Scientist: The target is a nucleotide-binding protein from the Microgenomates group: MIRVVLDTNVLISALISKSSAPQKLYRAFTKQRFLLIASPLILEEVEDVINRERLIKYHKLTPKQRRIMEQLAELSYVVLGTVSSEELVVQRDPEDDKFLWCAIEGKADYIISGDHHLLDLKEYEGVKILSPHDFLTILEKNQ

The starting minibinder is: MVEHLRELTPEEAAAELRRDGVTDFDPESAHAVLYRQDGEITAYILIRTSEGKRLFVIRGRNFRRR

Colleague: Every structure and binding effect here is predicted, not measured.

Scientist: Binder A32 grazes target L80, K53 lies against A73 and E74, and R59 forms a salt bridge with E44. Is A32L+K53Y+R59I predicted to bind more tightly or loosely than the start?

Colleague: Far more loosely, with no reliable pose. Losing the salt bridge may hurt, but the edits can't be separated.

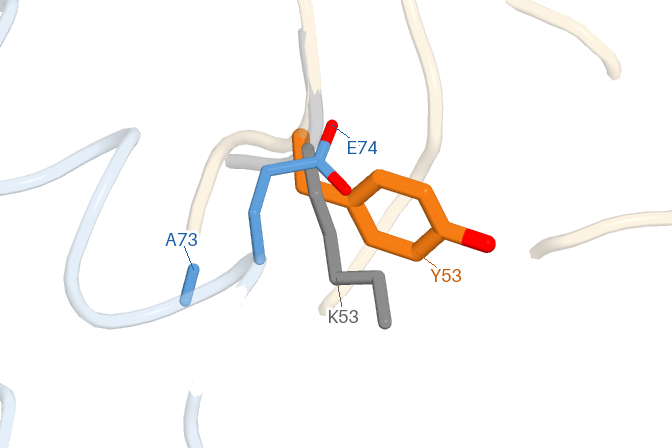
K53Y overlaid on the starting pose near target A73 and E74, with the old side chain gray, the new orange and target residues blue. In every panel, a dashed line is a polar contact in that particular model; some don't hold up in repeat predictions, and the text doesn't count them.

Scientist: Y44, on the binder's third strand, touches target P40 and L41 and hydrogen-bonds to E44. What does Y44F do to affinity?

Colleague: Predicted affinity falls, and the pose is uncertain. Phenylalanine lacks the hydroxyl for that bond, which may matter in this setting.

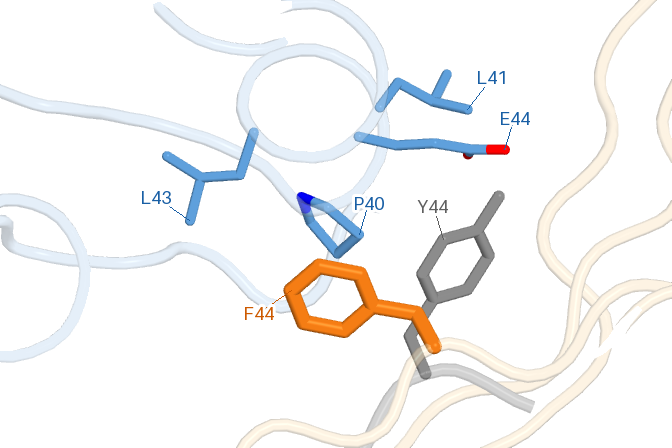
Y44F beside target P40, L41, L43 and E44.

Scientist: Second-strand H31 rests on the target's loop at L80. Does H31F make a stronger partner?

Colleague: No, a weaker one in the model. Phenylalanine ought to suit leucine, but no dependable pose emerges to explain the loss.

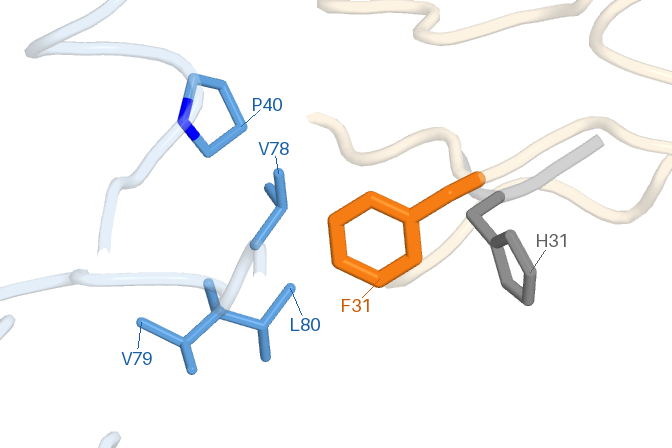
H31F near target V78, V79 and L80.

Scientist: Binder R48 pairs with target E74, K53 touches A73 and E74, and V57 meets E44. True or false: R48Y+K53R+V57L binds less tightly?

Colleague: True, far less, by prediction, and its placement is unclear. Removing a positive charge beside glutamate is one possible cause.

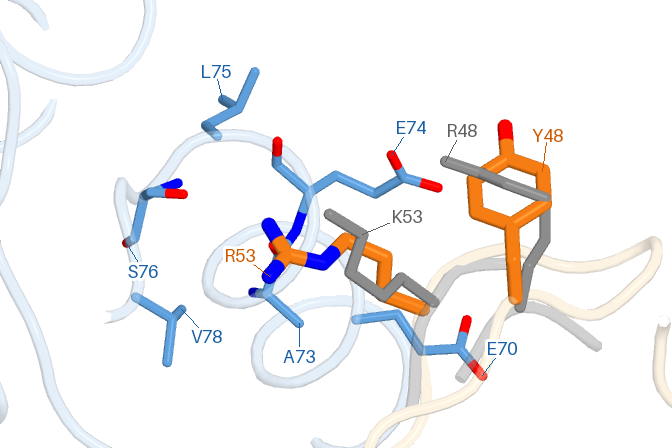
K53R and R48Y overlaid on the starting pose near target E70, A73 and E74.

Scientist: Fourth-strand K53 also makes a backbone hydrogen bond to target E74. Is K53F alone tighter or looser?

Colleague: Much looser, the model says, with no trustworthy pose. This arrangement may need a positive charge near that acidic helix.

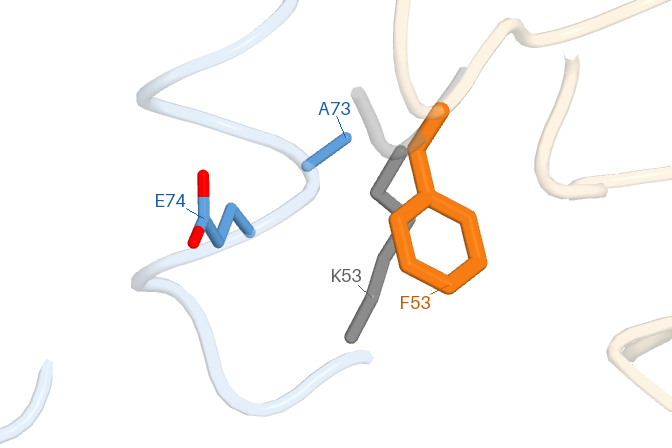
K53F beside target A73 and E74.

Scientist: First-strand H4 touches target G81 and T82, H31 touches L80, and Y44 bonds to E44. What happens with H4F+H31F+Y44F?

Colleague: Predicted affinity rises, and this mutant becomes the template. Binder F4 keeps the histidine's contacts, F31 adds target V78, and F44 covers P40, L43 and V78. Binder Y35 now hydrogen-bonds to target E44, perhaps replacing the lost hydroxyl. H31F and Y44F each hurt alone, so the rings may cooperate, though H4F's own share is unknown.

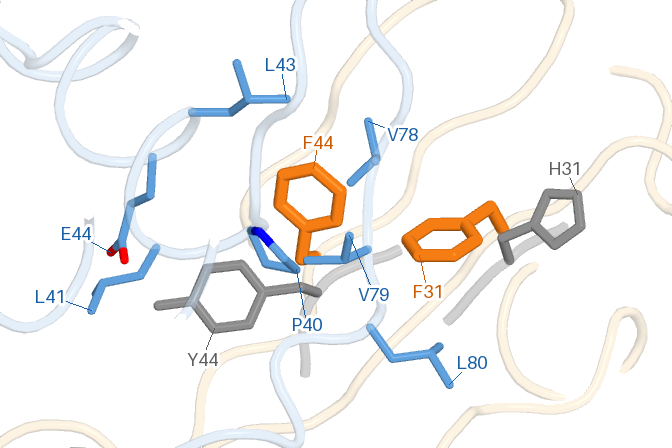
Y44F and H31F among target P40, L43, V78 and L80.

Scientist: Binder L55 now sits against target L43 and E47. Does L55V give a stronger partner than the template?

Colleague: No, a far weaker one is predicted. The valine touches target M69 instead, binder Y35 loses its bond to E44, and binder E51 nears the like-charged E70. The shorter side chain apparently can't hold this arrangement together.

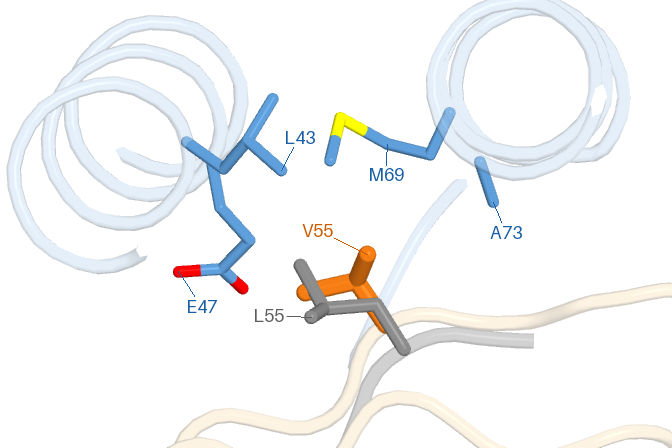
L55V near target L43, E47 and M69.

Scientist: Binder K53 still lies on target A73 and E74. True or false: K53F weakens this template?

Colleague: False; it is predicted to bind more tightly, and we carry it forward. The ring packs against target E70 and A73, the backbone bond moves to E70, and binder R48 gains a salt bridge there. The same edit hurt the start, so the earlier phenylalanines probably position the binder to accommodate it.

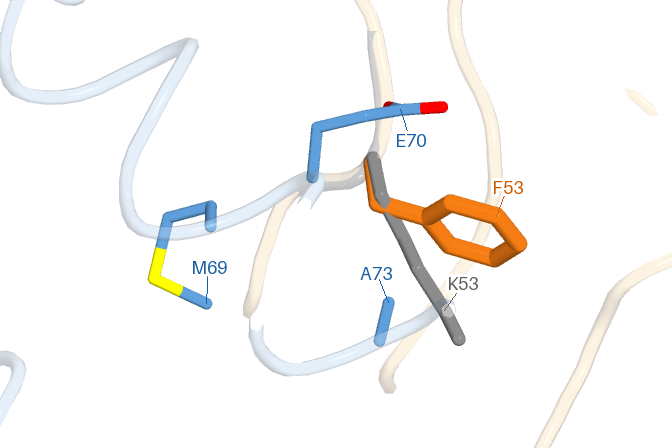
K53F near target M69, E70 and A73, with the old binder overlaid on the new pose.

Scientist: First-strand E7 leans on target L80. Is E7D tighter or looser?

Colleague: Far looser in the prediction, with no settled pose. Aspartate keeps the charge but is a carbon shorter, so reach may matter.

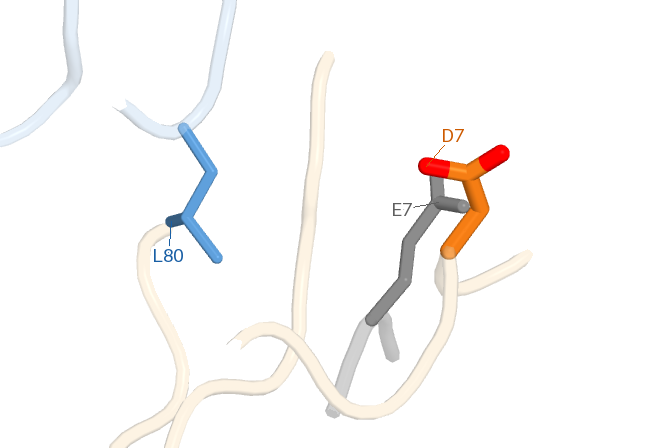
E7D beside target L80.

Scientist: Binder F31 covers target V78 and L80. How does affinity respond to F31Y?

Colleague: Computed affinity drops sharply, leaving the pose in doubt. The added hydroxyl may be unwelcome against those nonpolar side chains.

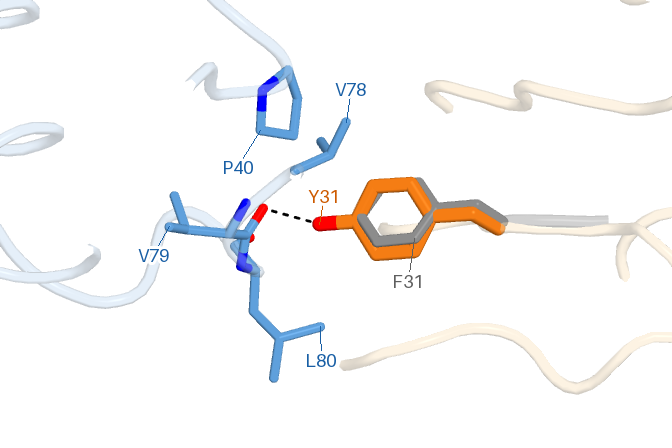
F31Y near target P40, V78 and L80.

Scientist: Binder L55 still touches target L43 and E47. With F53 present, does L55V make a stronger partner?

Colleague: Yes, in the model, and it joins the template. Valine now keeps both contacts and adds target M69. Binder L46 and F53 also reach M69, while R54 forms a salt bridge with E47. With F53 in place, a smaller neighbor seems to let the sheet settle closer.

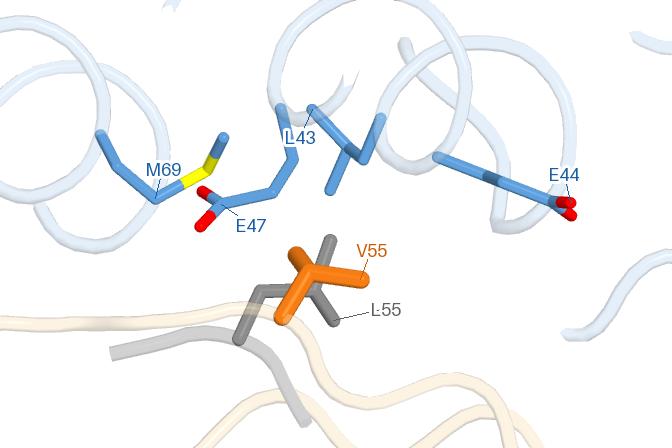
L55V among target L43, E47 and M69.

Scientist: Back to binder E7, against target L80. True or false: E7R binds less tightly?

Colleague: True; predicted binding is much weaker, with no convincing pose. Both shortening this residue and reversing its charge hurt, so size and charge may each count. The leucine contact alone doesn't explain it.

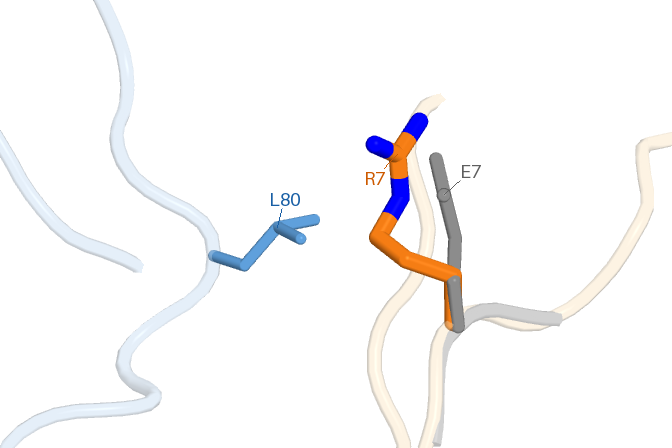
E7R overlaid on the template's pose beside target L80.

Scientist: Binder F44 packs against target P40 and L43. Is F44A tighter or looser?

Colleague: Much looser, by prediction, and the binder can't be placed reliably. A methyl group presumably leaves a gap where the ring met the helix.

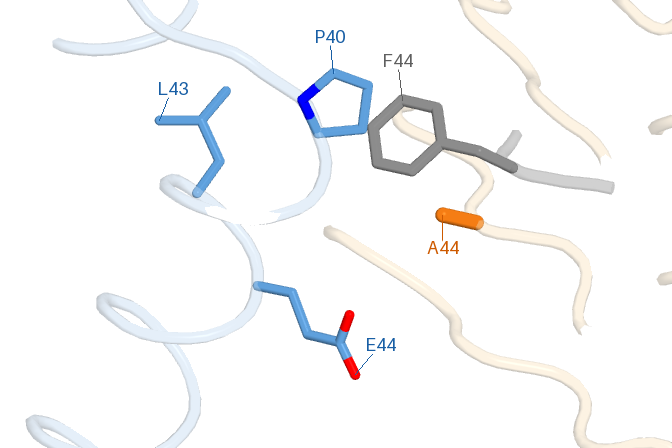
F44A near target P40, L43 and E44.

Scientist: Binder F4 spans target L80, G81 and T82, E7 touches L80, and F44 covers P40 and L43. What does F4M+E7D+F44V do?

Colleague: Predicted affinity plunges, and the binder docks differently. M4 meets target E74, D7 sits near that same negative charge, and V44 touches V78. Losing the rings may unseat it, but E7D already hurt an earlier template alone.

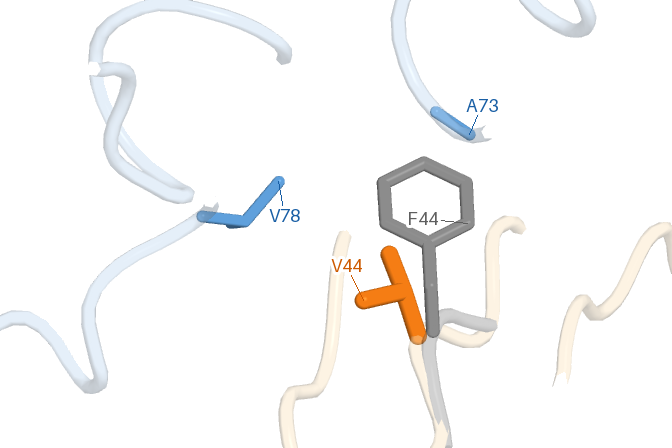
F44V near target A73 and V78, with the old binder overlaid on the new pose.

Scientist: Binder F44 touches target P40 and L43, F53 touches M69, E70 and A73, and V55 touches L43, E47 and M69. Does F44Y+F53K+V55L make a stronger partner?

Colleague: No, a much weaker one is expected, in a shifted pose. Binder Y44 regains its hydrogen bond to target E44, but Y35 loses its own. K53 keeps only A73, L55 lies on L43 and E44, and R48's bridge to E70 disappears. Packing on target M69 is lost too, which may outweigh the restored bond.

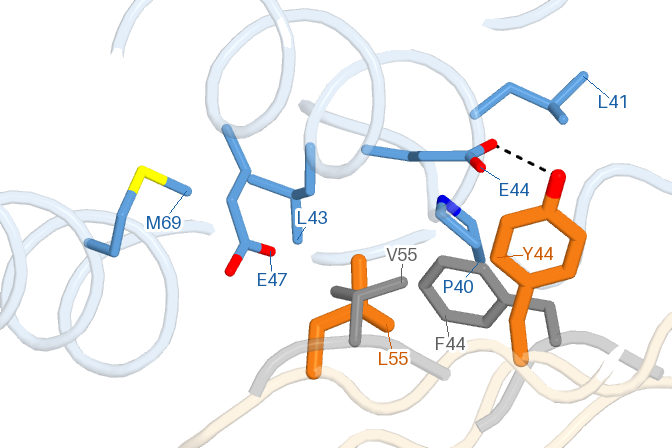
V55L and F44Y near target P40, L43, E44 and M69.

Scientist: First-strand V2 touches target L41 and W101, with a backbone bond to S84. True or false: V2F binds less tightly?

Colleague: False; predicted binding is roughly equal, so the template stays. Binder F2 keeps target L41 and S84 and trades W101 for G81, while binder Y35 leaves L41. The gains and losses plausibly cancel.

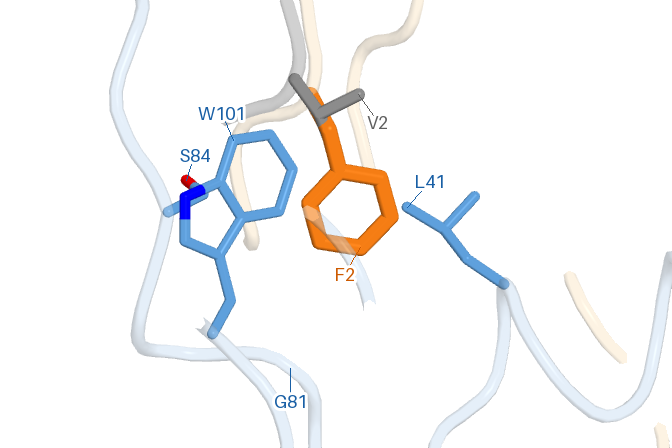
V2F among target L41, G81, S84 and W101.

Scientist: Which design is best overall?

Colleague: H4F+H31F+Y44F+K53F+L55V, predicted to bind far better than the start, with a confident interface: MVEFLRELTPEEAAAELRRDGVTDFDPESAFAVLYRQDGEITAFILIRTSEGFRVFVIRGRNFRRR

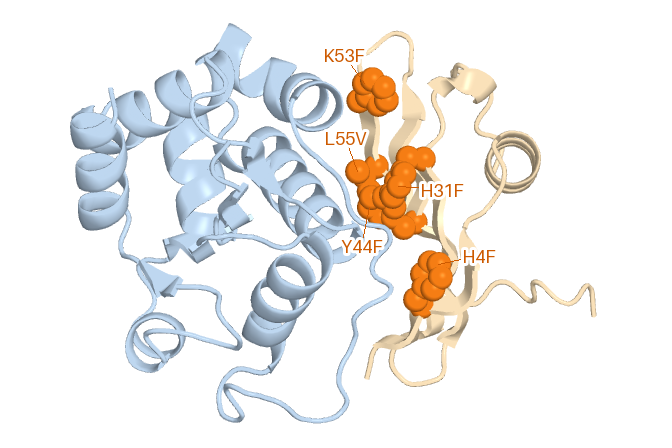
The final complex, with the target pale blue, the binder pale orange and the changed side chains as orange spheres.

Scientist: What does this target want from a binder?

Colleague: The predictions favor nonpolar packing bordered by complementary charges. Binder F4 and F31 cover the target loop from V78 to T82, and F44 covers P40 and L43, a trio that helps when introduced together. With those present, phenylalanine suits binder position 53, against target M69, E70 and A73. Valine at 55 helps only once F53 is there.

Around that core, the best model pairs binder R48 with target E70 and E74, R54 with E47, and both R59 and the Y35 hydroxyl with E44, though no single edit tests those binder residues. Binder position 2 accepts valine or phenylalanine. The predictions disfavor tyrosine at 31, a small residue at 44, and aspartate or arginine in place of E7. They also favor revisiting a discarded edit once its neighbors change.